Biochemist: The target is the N-terminal domain of the thiol:disulfide interchange protein DsbD, from Pseudomonadota: MDAHSQFNDKDVILKAEEAFALSGFHSENIIKVTWQIAPNHYLYKNSIKVFVNNSLIEHEFISLLNEEIIVDEFFGKSVVLKNTVALQAISSNDNLSNSVIKIAYQGCAEGKYCYPKQLKTI

The starting binder is a nanobody: EVQLVESGGGLVQPGGSLRLSCAASGYTSSIFQEGWYRQAPGKGREFVAAIRSSGSTFYADSVKGRFTISRDNSKNTVYLQMNSLRAEDTAVYYCAAAVRGDPDVWYWGQGTQVTVSS

In silico complex, binder last:
């Protein structure tokens, strides 16, 4: 008996934190973020942003990306990421212990529902 | 620009029903997805139901079978029929719209209070 009813129900939408399960940490000036993206969900590659004290900083993807090009009603032709995504960002601030670090990202349940922009503090 | 105005909230007993309305105005042809979200005191805003421009509907697991989202295109209005209401449904309910081509702009209404109490 399968207890995962949300995988078997076309009309049910996973919570954003379940669809895009984010784990993040920081040490010294380094930020690392990983998503486990649920089956049949994706993140827009260009929506992923890292903020330190509300200032955007650059990031690098440090995992092999499962990229696809899609066309949808939301953004037209776009690059999306599936499965596992990992990134790293290096801050000019040598000690992030007193900093507010926020991660922005946005995605959809493929063919079903597009989520609002997510903003997670790590 | 899109403007959203919710109505239909109120006080209702457990097991009761309410119908919420969300009237949209402005550039409504750019909307591809409309939905309802709710926020209880001390909690984050959570998804309740959505309807795509295609007419397809989707629900949070906690409300499926009890709530129905629908749309009247002639009035640019989306409805949330809420049946078998429970105390945990108490929240401010927000209408939301996603528009084509702008990932940073979601339109939200000001909210309508729903209170389920005996």
């Amino acid at each position: 008996m399968d207890a995962h009813s949300q995988f078997n129900d076309k009309d049910v939408i996973l919570k954003a934190e379940e669809a895009f399960a984010l784990s993040g940490f920081h040490s010294e000036n380094i930020i690392k973020v990983t998503w486990q993206i649920a089956p049949n969900h994706y993140l827009y590659k260009n929506s992923i942003k890292v903020f330190v004290n509300n200032s955007l900083i650059e990031h690098e993807f440090i995992s092999l990306l499962n990229e696809e090009i899609i066309v949808d009603e939301f953004f037209g032709k776009s690059v999306v990421l599936k499965n596992t995504v990992a990134l790293q960002a290096i801050s000019s601030n040598d000690n992030l212990s007193n900093s507010v670090i926020k991660i922005a990202y946005q995605g959809c349940a493929e063919g079903k529902y597009c989520y609002p922009k997510q903003l997670k503090t790590i | 620009e899109v403007q959203l105005v919710e109505s239909g909230g109120g006080l209702v007993q457990p097991g009761g029903s309410l119908r919420l309305s969300c009237a949209a105005s402005g550039y409504t042809s750019s909307i591809f997805q409309e939905g309802w979200y709710r926020q209880a005191p001390g909690k984050g805003r959570e998804f309740v139901a959505a309807i795509r421009s295609s007419g397809s509907t989707f629900y949070a697991d906690s409300v499926k079978g009890r709530f129905t989202i629908s749309r009247d295109n002639s009035k640019n209005t989306v409805y949330l029929q809420m049946n078998s209401l429970r105390a945990e449904d108490t929240a401010v309910y927000y209408c939301a719209a996603a528009v084509r081509g702008d990932p940073d702009v979601w339109y939200w209404g000001q909210g309508t209070q729903v209170t389920v109490s005996s």

Where does it sit?

Structural biologist: Numbering each chain sequentially, with no antibody scheme, it covers the target's Asp11 to Ile13, Glu73 to Phe75, and Lys112 to Lys117. Binder CDR2 runs along the first stretch, while CDR1 and CDR3 meet the other two. The structures and the changes in binding are all computed, and no experiment has confirmed them.

Biochemist: What does A98V+G101Y+W106H do?

Structural biologist: It is expected to reduce affinity sharply, and no reliable pose emerges. In the starting binder, Ala98 touches target Phe74, Gly101 hydrogen-bonds to that residue's backbone, and Trp106 lies against target Phe74, Cys114, Tyr115 and Pro116. A smaller, more polar histidine may cover that patch poorly, but the replacements can't be separated.

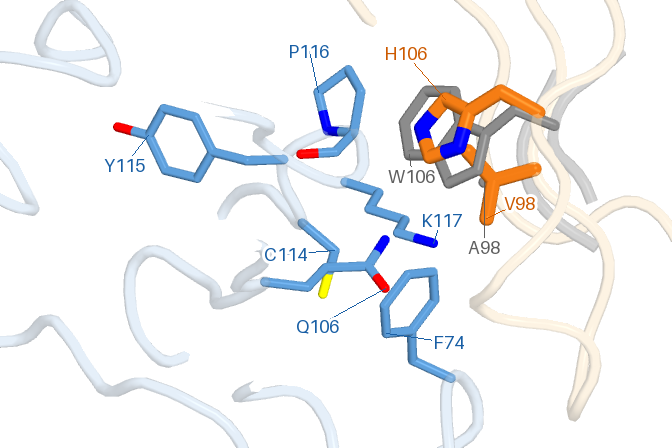
W106H and A98V near target Phe74, Cys114 and Pro116, with old side chains gray, new ones orange and target residues blue. These views use one predicted model apiece and draw its polar contacts as dashes; the text follows the consensus of the predictions, so the two can differ.

Biochemist: And A50I+F58W+G101Y, again from the start?

Structural biologist: This mutant outperforms in silico and becomes the current lead. In CDR2, Ile50 reaches target Ile13 as well as Tyr113, and Trp58 adds Tyr113 to the contacts phenylalanine made. In CDR3, Tyr101 gains a backbone hydrogen bond to target Glu73 and rests against Glu73 and Gly76. Broader packing plausibly offsets losses elsewhere, including binder Tyr37's hydrogen bond to Tyr113.

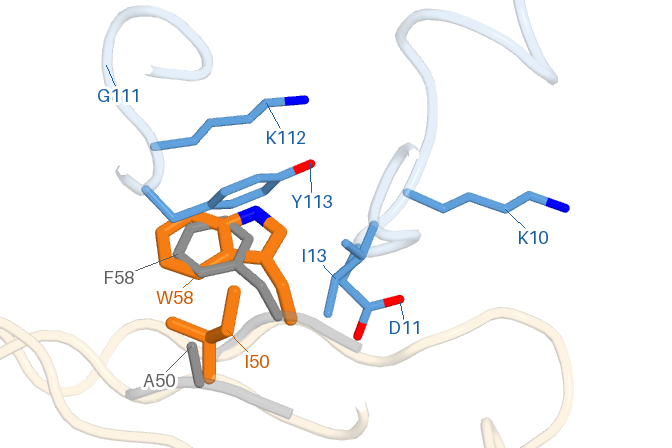
F58W and A50I beside target Ile13, Lys112 and Tyr113.

Biochemist: What about F32R+W58V+D102L+W106M?

Structural biologist: It underperforms badly in silico, with no dependable placement. Binder Asp102 only grazed the target, but Phe32, Trp58 and Trp106 all packed against it, so stripping out those rings together is a likely cause.

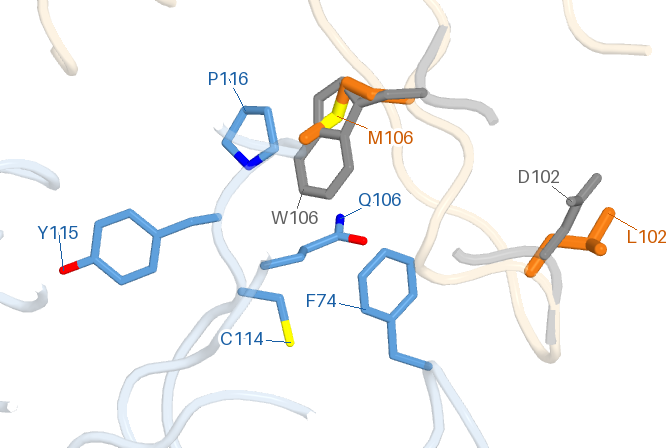
W106M and D102L near target Phe74, Cys114 and Pro116, with the mutant laid onto the earlier pose.

Biochemist: Y101A on its own?

Structural biologist: Predicted affinity is essentially unchanged, and the current lead stays. Alanine merely brushes target Phe74 and Phe75, giving up the tyrosine's packing and backbone hydrogen bonds. Those contacts appear dispensable here.

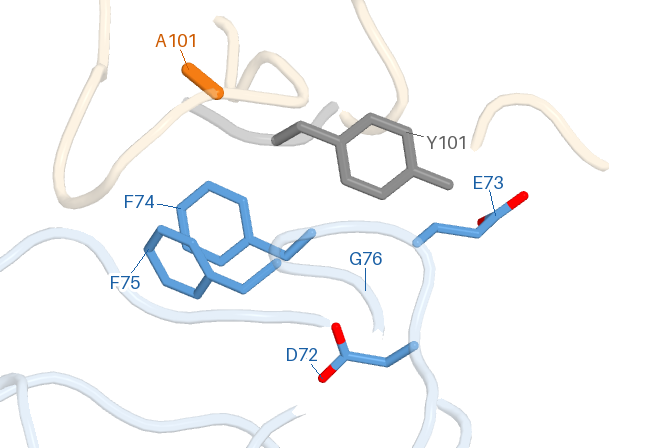
Y101A beside target Glu73, Phe74 and Phe75.

Biochemist: How does F32A+R52T+Y101D+P103S fare?

Structural biologist: A large drop in affinity is expected. Binder Ala32 keeps only target Phe74, while Thr52 loses arginine's salt bridge to Glu73 and hydrogen bond to the Lys112 backbone. Binder Asp101 and Ser103 make no lasting contact. The aspartate may also be unwelcome near the target's acidic Asp72 and Glu73.

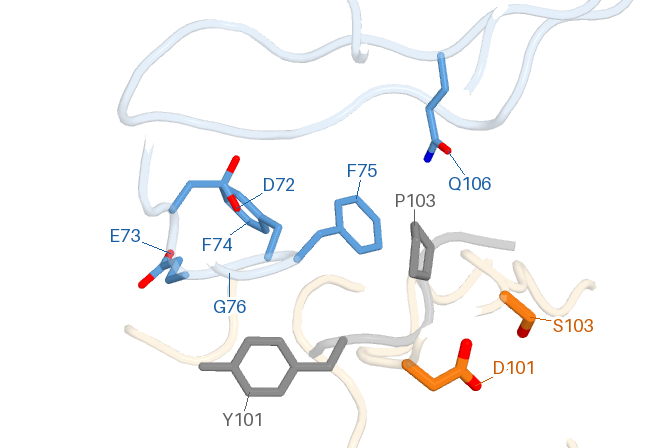
Y101D and P103S near target Glu73, Phe74, Phe75 and Gln106.

Biochemist: What happens with Y59P?

Structural biologist: It is expected to enhance affinity, and it becomes the current lead. Binder Tyr59 made backbone hydrogen bonds to target Asp11 and Ile13; proline, which has no amide hydrogen, keeps only the one to Ile13. The contacts don't explain the gain, though a stiffer CDR2 backbone might.

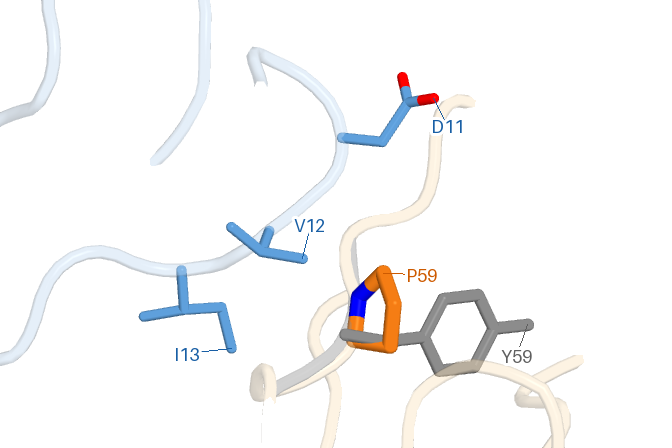
Y59P alongside target Asp11, Val12 and Ile13.

Biochemist: And Y101G?

Structural biologist: That mutant underperforms in silico. Glycine keeps the backbone bond to target Phe74 but loses Glu73 and Gly76, and binder Pro103 slips off Phe74. Since alanine was tolerated, the missing ring is an incomplete explanation; glycine may leave this loop too flexible.

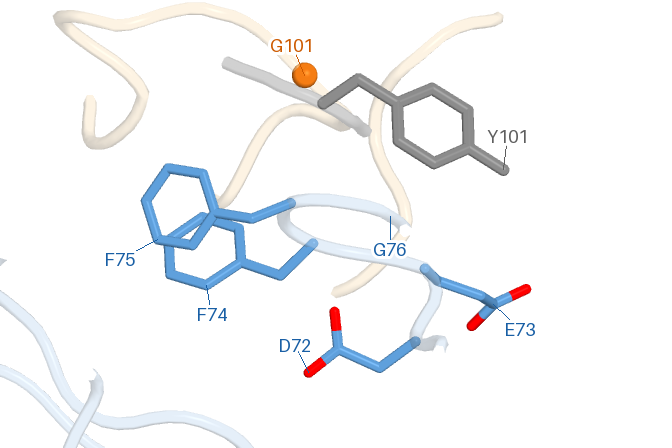
Y101G beside target Glu73, Phe74 and Gly76.

Biochemist: W106M, with nothing else changed?

Structural biologist: Affinity is predicted to fall steeply. Of the target's Phe74, Cys114, Tyr115 and Pro116, methionine holds only Pro116, and a backbone bond gained from binder Pro103 to target Gln106 doesn't compensate. Being hydrophobic seems insufficient: this patch appears to need a broad, flat ring.

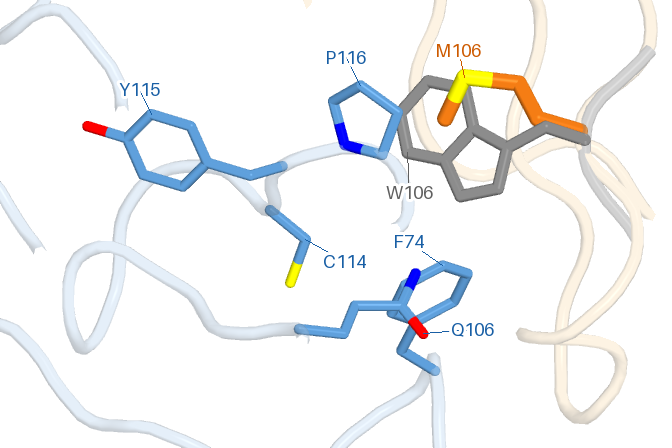
W106M facing target Phe74, Cys114, Tyr115 and Pro116.

Biochemist: What does I50L do?

Structural biologist: It underperforms by a wide margin in silico. Leucine retains target Tyr113 but loses Ile13, and binder Pro59's backbone bond to Ile13 goes too. The side chains are isomers, so leucine's branching, farther from the backbone, presumably fits this spot poorly.

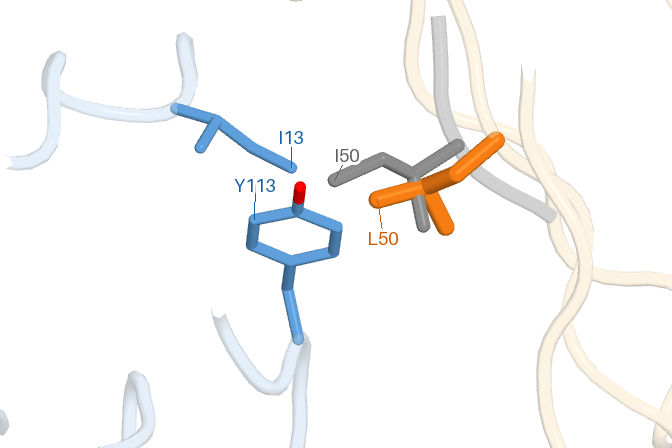
I50L next to target Ile13 and Tyr113.

Biochemist: How about F32T+I50V+S53Y+R100P?

Structural biologist: This is expected to reduce affinity greatly. Binder Tyr53 gains a hydrogen bond to target Glu73, but Pro100 gives up arginine's salt bridge to that residue and touches Phe74 instead. Binder Thr32 hardly reaches the target, and Val50 loses Tyr113. No single loss can be blamed.

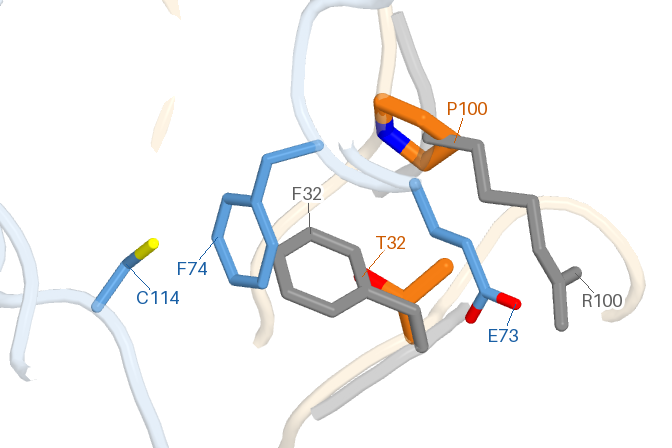
F32T and R100P near target Glu73, Phe74 and Cys114.

Biochemist: And E34M+I50A+Y101G+D104P?

Structural biologist: It outperforms in silico and takes over as the current lead, in a shifted pose. Binder Pro104 trades aspartate's salt bridge with target Lys117 for packing on Tyr44 and a backbone hydrogen bond to Gln106. Binder Arg100 now pairs with target Asp72, Trp58 bonds to the Lys112 backbone, and Phe32 leaves Glu73 and Phe74. Binder Met34, like the glutamate before it, makes no steady contact; Ala50 now makes none either, and Gly101 only skims the surface.

Biochemist: Yet Y101G alone was unfavorable.

Structural biologist: Yes, so context matters. Consecutive prolines at binder positions 103 and 104 may set a loop shape that suits glycine, but no mutant isolates that effect.

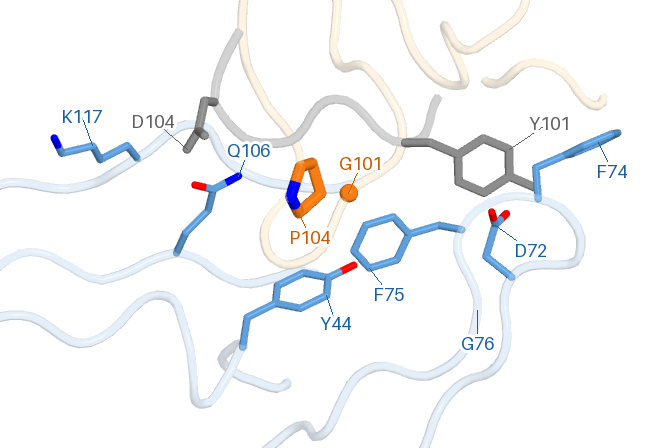
Y101G and D104P near target Tyr44, Phe75, Gln106 and Lys117.

Biochemist: What comes of R100K+G101F+P103L+P104S?

Structural biologist: It falls far behind the current lead in silico, and the pose moves. Binder Lys100 lacks the salt bridge to target Asp72 despite keeping its charge. Leu103 loses proline's contacts with target Asn46 and Ser47, while the binder's Phe101 and Ser104 make only glancing contact. Removing both prolines may loosen the loop.

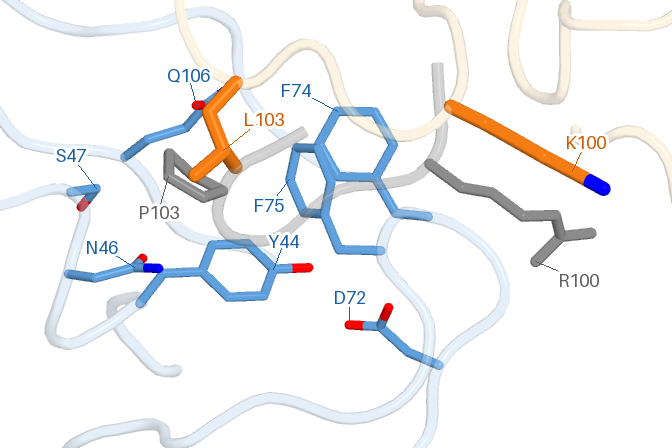
P103L and R100K near target Tyr44, Asn46, Asp72 and Gln106.

Biochemist: Q33S+G101S+P103Y?

Structural biologist: Much weaker binding is predicted, with no trustworthy pose. Binder Gln33 lay against target Tyr113 and bonded to the Cys114 backbone, which serine may be too short to reach. Tyrosine could also crowd the spot that binder Pro103 filled among target Tyr44, Asn46, Ser47 and Gln106.

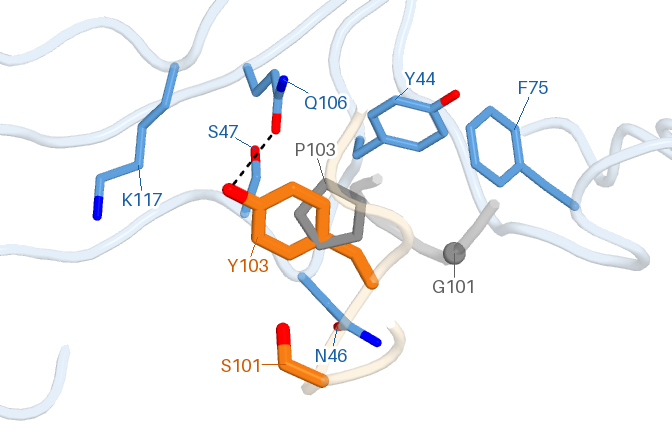
P103Y and G101S near target Tyr44, Asn46, Ser47 and Phe75.

Biochemist: What about F32Y+Q33S+R52Q+W106R?

Structural biologist: It underperforms severely in silico and yields no convincing complex. The original residues all met the target's Lys112 to Pro116 stretch, with binder Gln33, Arg52 and Trp106 hydrogen-bonding to its backbone. Arginine at 106 would also put a charge against a largely nonpolar patch.

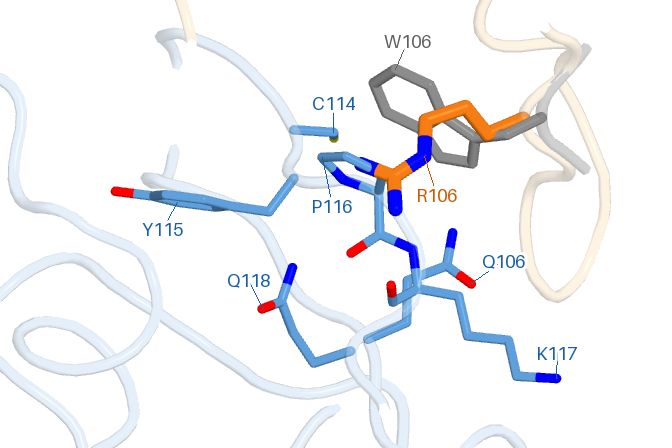
W106R near target Cys114, Tyr115 and Pro116, with the mutant laid onto the earlier pose.

Biochemist: And F32R+R100K+P103T+P104W?

Structural biologist: It is expected to reduce affinity substantially. In an altered pose, binder Trp104 packs widely, including on target Tyr44, Phe74 and Phe75, and Arg32 bonds to the Glu73 backbone. But Lys100 misses target Asp72, Thr103 scarcely touches, and binder Asp102 loses Asn46. New contacts apparently don't make up for the displaced loop.

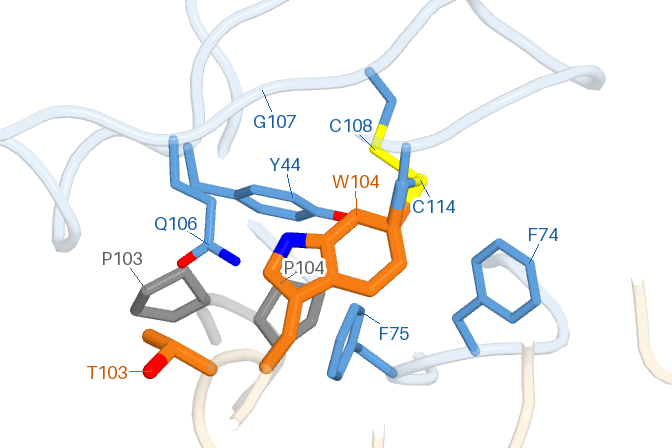
P104W and P103T near target Tyr44, Phe74, Phe75 and Gln106.

Biochemist: How does F32Y+R52I+W58Y+P104S compare?

Structural biologist: It does far worse in silico, and the binder shifts. Its Ile52 and Tyr58 still touch target Lys112, but both backbone hydrogen bonds are gone. Binder Tyr32 moves from target Cys114 to Phe74, and Ser104 loses Tyr44. The links to target Asp72 and Asn46 break too, so the damage looks distributed.

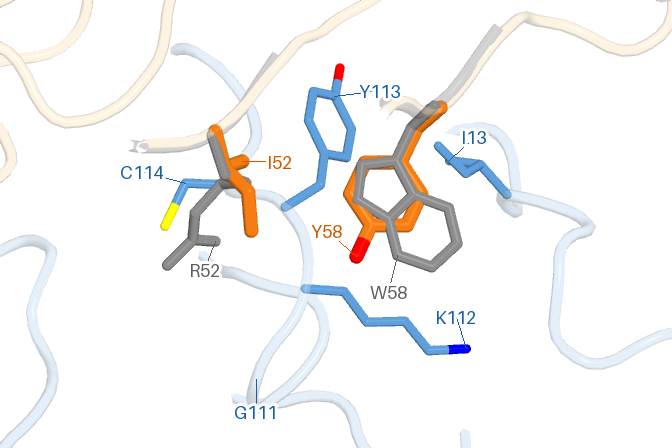
W58Y and R52I beside target Ile13, Lys112 and Tyr113.

Biochemist: Q33E+R100G+D102N+W106Y?

Structural biologist: A major loss of affinity is expected, and the model settles on no clear pose. Binder Gly100 cannot form the salt bridge to target Asp72, and glutamate at 33 lacks glutamine's donor for the Cys114 backbone. Binder Asp102's bond to Asn46 and Trp106's packing are at risk too, so the cause stays unresolved.

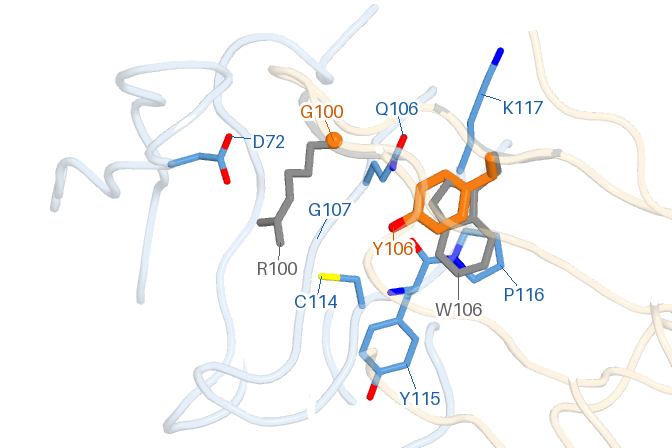
W106Y and R100G near target Asp72, Cys114 and Tyr115, with the mutant laid onto the earlier pose.

Biochemist: Which design comes out best overall?

Structural biologist: The one carrying E34M+F58W+Y59P+D104P, with binder positions 50 and 101 back at their starting residues. It far outperforms the start in silico, and its interface is predicted with confidence. Its sequence is: EVQLVESGGGLVQPGGSLRLSCAASGYTSSIFQMGWYRQAPGKGREFVAAIRSSGSTWPADSVKGRFTISRDNSKNTVYLQMNSLRAEDTAVYYCAAAVRGDPPVWYWGQGTQVTVSS

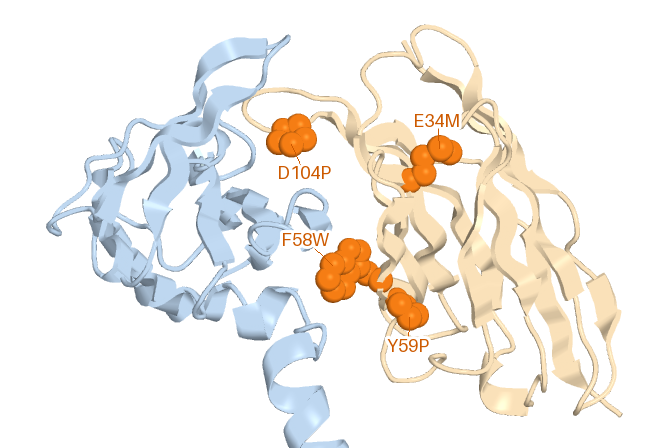
The whole final complex, with the target pale blue, the binder pale orange and side chains that differ from the start as orange spheres.

Biochemist: So what does this target want from a binder?

Structural biologist: The predictions favor a broad aromatic at binder position 106, against target Cys114, Tyr115 and Pro116; tryptophan there has direct support from a single replacement. They also favor hydrogen-bond donors facing the target backbone: Gln33 at Cys114, and Arg52 and Trp58 at Lys112. In CDR3, they favor Arg100 paired with target Asp72, Asp102 bonded to Asn46, and compact prolines at 103 and 104 against Tyr44 and Gln106. Those preferences come from combined replacements and are less certain. Binder Phe32, Tyr37, Phe47 and Trp108 supply surrounding aromatic packing, and proline at 59 is favored despite making no contact in the final pose.

The predictions argue against shrinking Trp106 and, at least in the earlier pose, against leucine at 50. More tentatively, avoid removing the CDR3 prolines or assuming that lysine can stand in for Arg100.